Designing a minibinder against a bacterial YgiT-type zinc finger protein

The target was a bacterial YgiT-type zinc finger protein, or possibly one domain of it.

Target sequence: MTREYSACYFCGGEVKEQRLAREIWWQGTLHLIEGVPVGVCQQCGQKVILPEVAKVIDKMLVGEVSPDHFVQVPAYQFRDVEPVS

Starting binder sequence: NNNESQLQIYFETFQGALQEALEKAAKSRSRKEIRRKVRRVKRKSARKMRRLFRKGKLSFEEVAIIAKEAAKAILQ

Predicted complex (target, then binder):
């Protein structure tokens, strides 16, 4: 539940956990994982994903965990919408 | 491109695995000394991961191995 983070090994700043949504392209499919616990250095902004969290992400991406729901995503082909005269 | 989100997750995973490995092994060591070595080793590891990723050979398992090797190199 509560993870411990050491000081940032890059800059020495304090690392605090944030829950972030991640949009991950995995083998041609877009996955949305909400509430991922990510350590974020408060000084330099570096993000860390601890090994225990990475294992869960891996299971979700390979399909060992069923999605909670699906989202619809609008898709477009690029085109000029209004020409400039 | 759409592959950058996957590569970014791998970089963040490497950073977390490296942090965990160093914290377990480096309790008595100066953090300034470790940070200098981390900068050099992170660049080398990032180049390796980007290369493997372009070849389709990077996975969470390979990232963990690379992080362990990086920690070992920093602590020697």
């Amino acid at each position: 539940m509560t993870r411990e983070y050491s000081a940032c090994y890059f800059c020495g700043g304090e690392v605090k956990e944030q829950r972030l949504a991640r949009e991950i392209w995995w083998q041609g499919t877009l996955h949305l994982i909400e509430g991922v616990p990510v350590g974020v250095c408060q000084q330099c902004g570096q993000k860390v994903i601890l090994p225990e969290v990475a294992k869960v992400i891996d299971k979700m991406l390979v399909g060992e965990v069923s999605p909670d729901h699906f989202v619809q995503v609008p898709a477009y082909q690029f085109r000029d919408v209004e020409p400039v005269s | 491109n759409n592959n950058e989100s996957q590569l970014q997750i791998y970089f963040e995973t490497f950073q977390g695995a490296l942090q965990e490995a160093l914290e377990k092994a480096a309790k008595s060591r100066s953090r300034k000394e470790i940070r200098r070595k981390v900068r050099r080793v992170k660049r080398k590891s990032a180049r390796k991961m980007r290369r493997l990723f372009r070849k389709g050979k990077l996975s969470f398992e390979e990232v963990a191995i690379i992080a362990k090797e990086a920690a070992k190199a920093i602590l020697q």

All structures and changes in binding described here were predicted by computation, and none was measured.

The first design carried G16Y, and the modelled interface deteriorated sharply. The binder's G16, in helix 1, had lain just within reach of target V48, I49, L50 and P51. With tyrosine there, no reliable bound structure emerged. Glycine lets a helix approach its partner closely, and the ring probably had no room. The starting design remained the current lead.

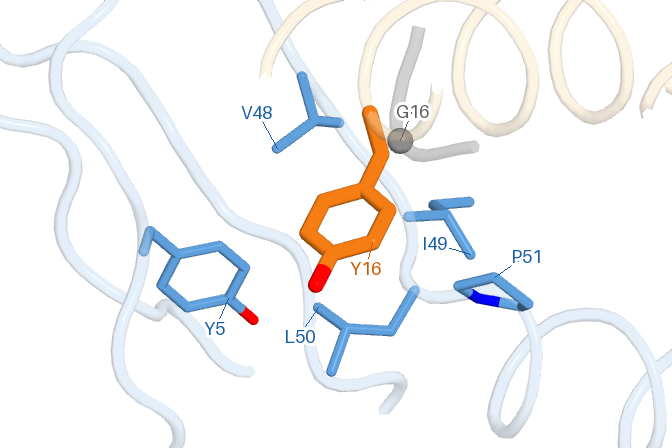
G16Y near target V48, I49, L50 and P51, with the old side chain in gray, the new one in orange and target residues in blue. The close-ups each come from a single predicted structure, whose polar contacts are dashed; the text goes by what most predictions agree on, which may be fewer bonds.

With Q15N, predicted affinity rose. The glutamine in helix 1 had rested against target Q46 and V48 and hydrogen-bonded to the backbone of K47. Asparagine kept the backbone bond and the V48 contact while adding a hydrogen bond to Q46, so the shorter amide seemed better spaced for this strand. Binder Q6 also shifted from target W26 to I24 and W25, and binder S5 lost its bonds to the target backbone. This design became the current lead.

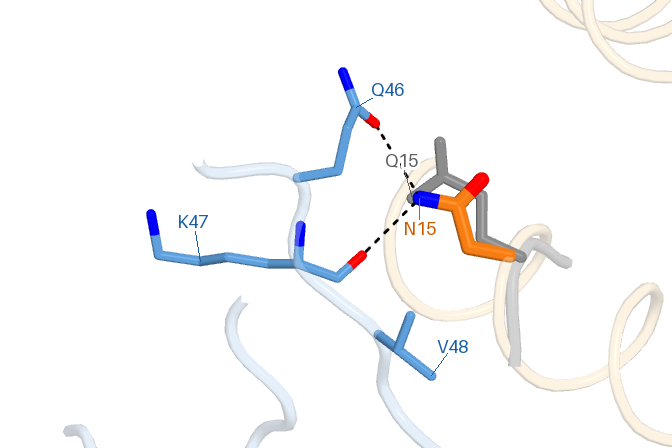
Q15N beside target Q46, K47 and V48.

N1R left predicted affinity essentially unchanged. The binder's terminal asparagine had only grazed target W25, and arginine found no lasting partner, so there was apparently little to lose. The substitution was not kept.

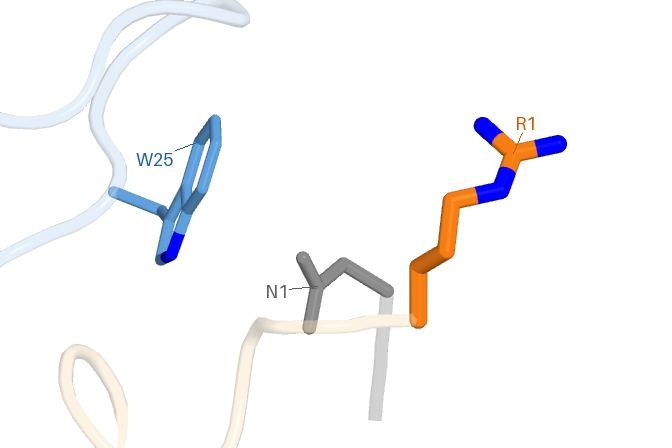
N1R near target W25.

G16L+R31F made the modelled interface far poorer, and no convincing complex was obtained. Binder R31, in helix 2, had lain against target Y9 and hydrogen-bonded to the backbone of A7, a bond phenylalanine cannot make. Either substitution could have been responsible, although leucine, like tyrosine before it, may have crowded the target's V48 to P51 segment.

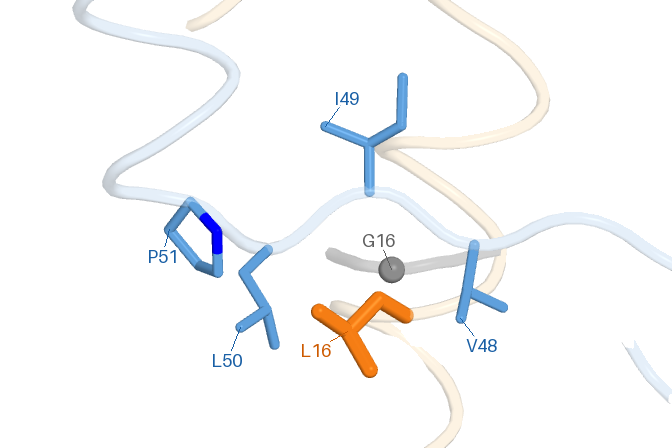
G16L beside target V48, I49, L50 and P51.

Predicted affinity fell steeply with E12R+R31V. Binder E12, in helix 1, had formed a salt bridge with target R22, lain against K47 and I49, and made a backbone-to-backbone hydrogen bond with I49. Arginine retained the packing and backbone bond but placed a positive charge near R22 and K47. Binder V31 still touched target Y9 but lost the bond to A7. Repulsion was a likely contributor, though the two effects were not separated.

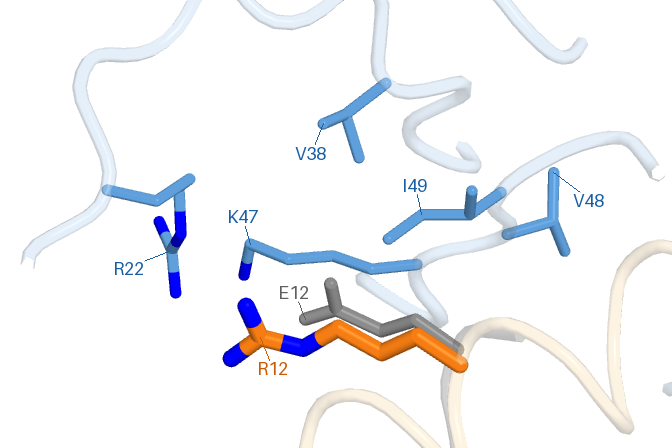
E12R among target R22, K47 and I49.

E12F alone also caused a large deterioration of the modelled interface. Phenylalanine preserved the contacts with target K47 and I49, including the backbone bond, but gave up the salt bridge. A new hydrogen bond from binder Q8 to target R22 did not compensate. Since even a neutral replacement was costly, the negative charge itself appeared to matter.

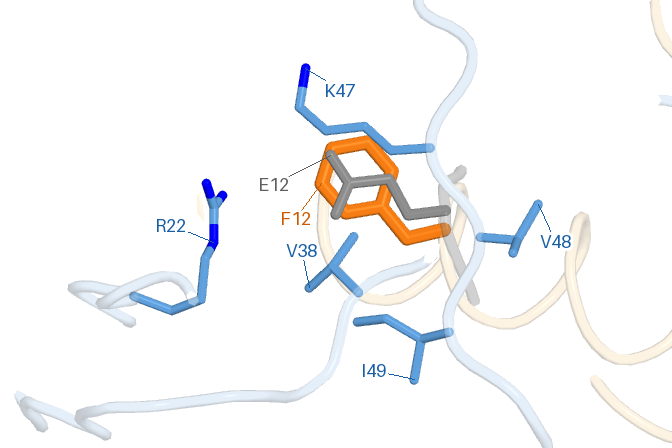
E12F among target R22, K47 and I49.

N3Q+R39W made no appreciable difference to predicted affinity. Binder position 3 lost a marginal contact with target W25. In helix 2, tryptophan lay against target F10 as R39 had, but without the hydrogen bond to its backbone. The ring may have offset that loss, or the bond may have been worth little. Neither substitution was carried forward.

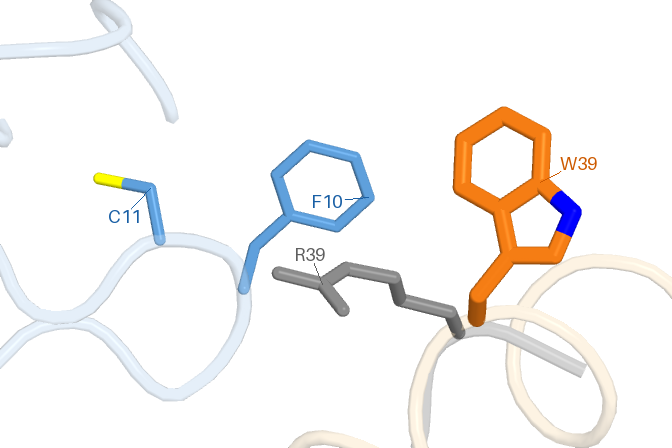
R39W beside target F10 and C11.

The modelled interface held steady with E23T. The glutamate in the binder's helix 1 had hydrogen-bonded to target S6 and touched Y9, whereas threonine hydrogen-bonded to Y9. One polar contact seemed to stand in for another, and the current lead kept E23.

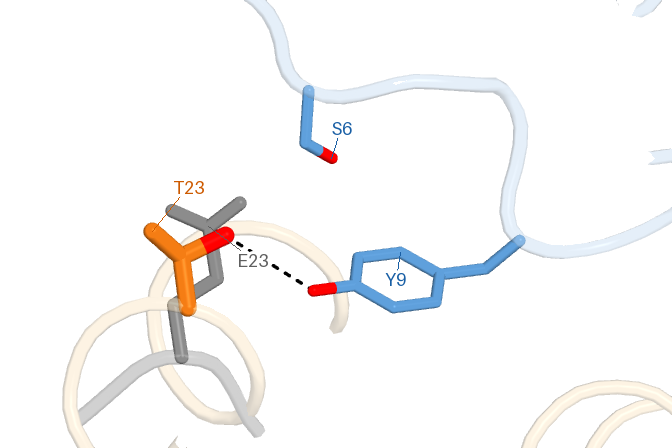
E23T beside target S6 and Y9.

A25R+V38A improved the modelled interface. Binder position 25 had no persistent target contact as either alanine or arginine, and shrinking V38 in helix 2 left only a glancing contact with target Y9. Elsewhere, binder N3 settled against target W25 and binder S5 regained hydrogen bonds to the backbone of E23 and W25, while a few other contacts disappeared. These changes did not clearly explain the gain, and neither substitution could be credited alone. Both joined Q15N in the current lead.

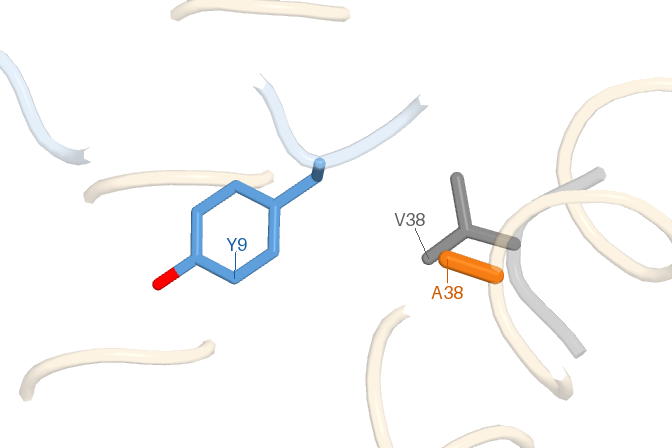
V38A beside target Y9.

E12R+L22Y brought a large fall in predicted affinity, with no dependable binding geometry. The pair removed the glutamate that had bridged to target R22 and enlarged a helix 1 leucine that had rested on target Y9. The result agreed with the earlier losses at binder position 12, so it said little about L22Y itself.

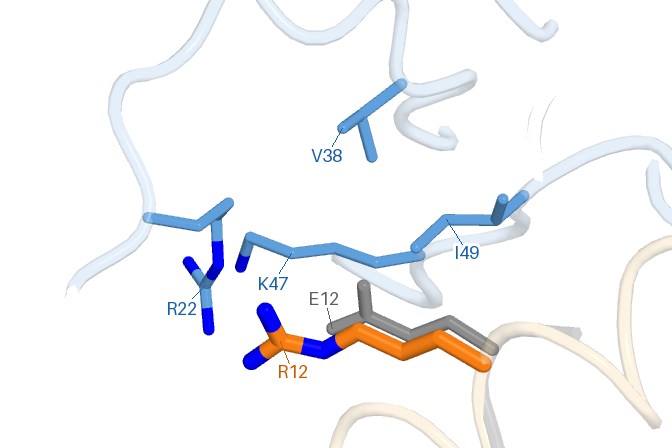
E12R near target R22, K47 and I49.

With L22Y+R39T, the modelled interface deteriorated severely. Binder Y22 made no stable target contact, and binder R35 also lost its contact with target Y9. Threonine at position 39 still touched target F10 but lacked the backbone hydrogen bond. Because that bond had been lost without evident cost in the design with R39W, L22Y was the stronger suspect, though this remained an inference.

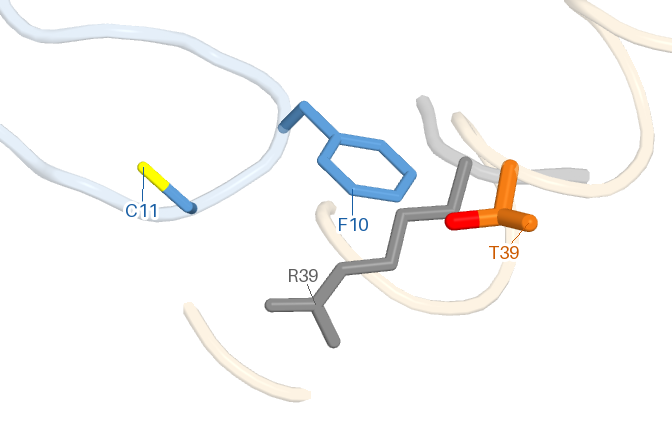
R39T beside target F10 and C11.

Predicted affinity barely moved with E61K. Neither side chain at this position in the binder's helix 3 engaged the target, which probably explained why reversing the charge was tolerated. It was not retained.

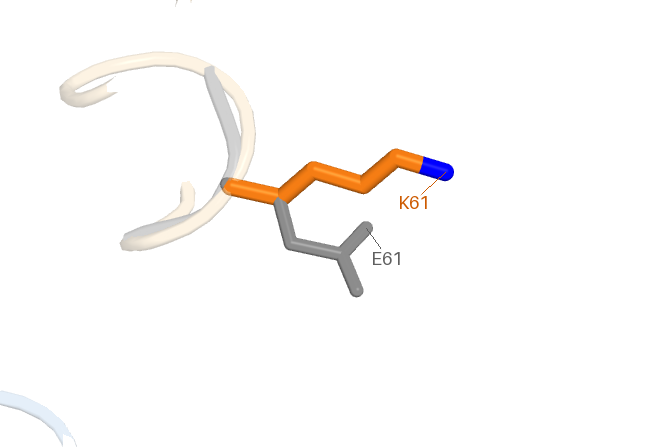
E61K, with no target residue close enough to be drawn.

T13V+K42H left the modelled interface about as good as the current lead's. In helix 1, valine kept the threonine's contact with target A54 and also reached I49. In helix 2, histidine rested on target F10, where lysine had only brushed Y9 and F10. Meanwhile, binder N3 and S5 lost their target contacts, and the pair was not adopted.

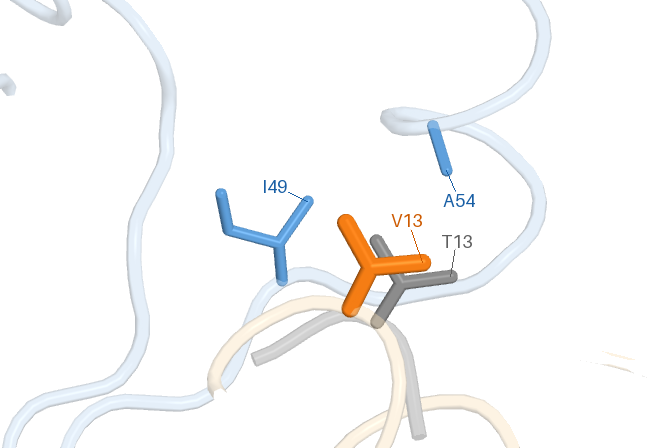
T13V between target I49 and A54.

T13V on its own was likewise neutral for predicted affinity, suggesting that K42H had contributed little. Valine resembles threonine in shape and again touched the nonpolar target residues I49 and A54. However, binder S5 lost its backbone bonds and binder F60 lost contact with A54, possibly cancelling any benefit. T13 stayed.

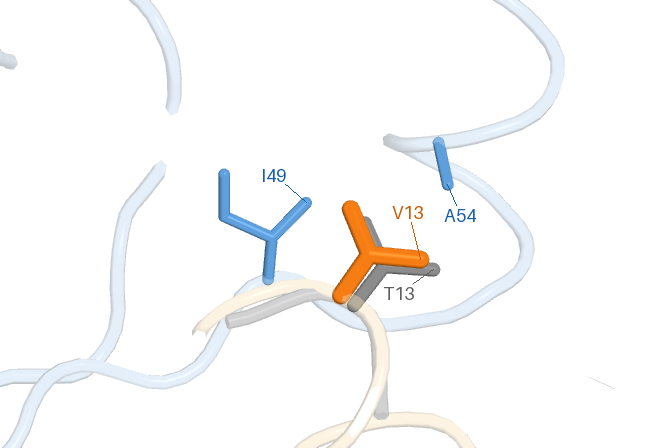
T13V alone, beside target I49 and A54.

L22M lowered predicted affinity greatly. Methionine still lay against target Y9, but binder R35 lost its contacts with target Y9 and G12. R35 had also left Y9 in the design with L22Y+R39T. Leucine's compact, branched shape may therefore have organized the packing around that target ring in a way that neither a flexible chain nor an aromatic side chain could.

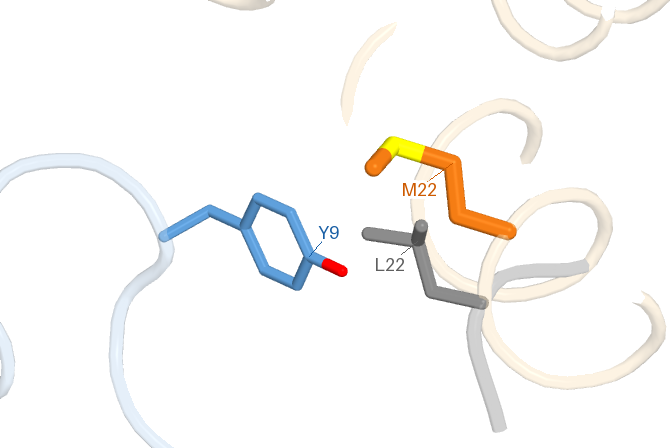
L22M beside target Y9.

The modelled interface deteriorated with R35K. From helix 2, arginine had stretched across target Y9, F10, C11 and G12, whereas lysine reached only F10 and C11. The charge was conserved, so the broad, flat guanidinium group probably covered this loop better than lysine's small amino group.

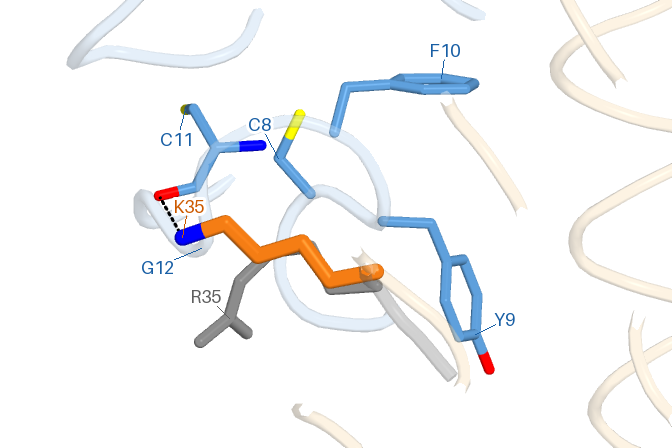
R35K against the target loop from C8 to G12.

Predicted affinity fell with E12Y+R35W, although less than in the other designs that replaced E12. Tyrosine kept the contacts with target K47 and I49 but lost the R22 salt bridge, and binder Q8 again bonded to R22. Tryptophan covered the same target loop residues as R35, while binder R39 lost its bond to the backbone of F10. The missing salt bridge was a plausible cause, and the separate effect of R35W remained unknown.

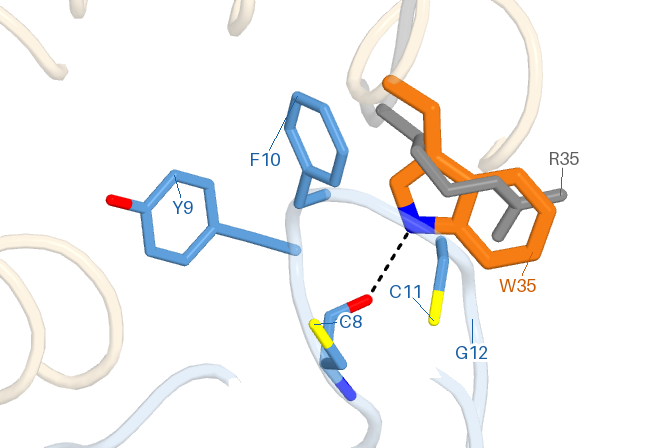
R35W against the target loop from C8 to G12.

The best design overall carried Q15N+A25R+V38A. Its predicted affinity was far higher than that of the starting design, and its interface was modelled with confidence.

Final binder sequence: NNNESQLQIYFETFNGALQEALEKRAKSRSRKEIRRKARRVKRKSARKMRRLFRKGKLSFEEVAIIAKEAAKAILQ

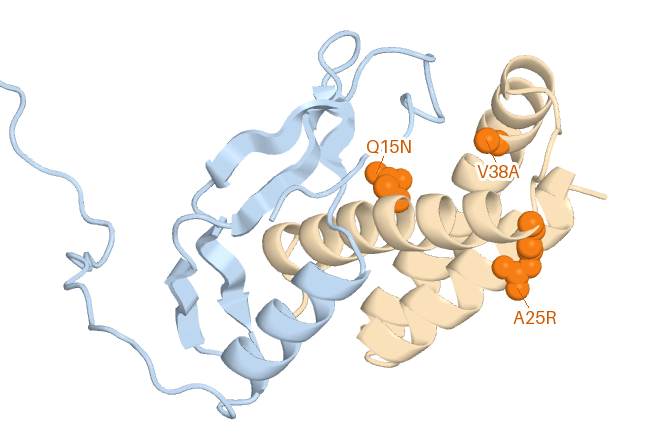
The final complex, with the target in pale blue, the binder in pale orange and side chains that differ from the start as orange spheres.

Taken together, the predictions favored a binder whose helix 1 lay close along target Q46 to P51. That meant glutamate at binder position 12 to pair with target R22, asparagine at 15 to hydrogen-bond with Q46 and the K47 backbone, and glycine at 16, where space seemed tight. At the target's Y9 to G12 loop, they favored leucine at binder position 22 and the broad side chain of arginine at 35. Alanine at 38 and arginine at 25 were favored only as a pair.

Binder I9, against target R22, I24 and I49, and binder F60, against target W26, A54, D58 and L61, supplied further hydrophobic packing but were never varied. Binder positions 1, 3, 13, 23, 42 and 61 tolerated the substitutions tried, and 39 tolerated tryptophan, all without predicted gain. The predictions argued against a positive or aromatic residue at 12, bulk at 16, methionine or tyrosine at 22, and lysine at 35.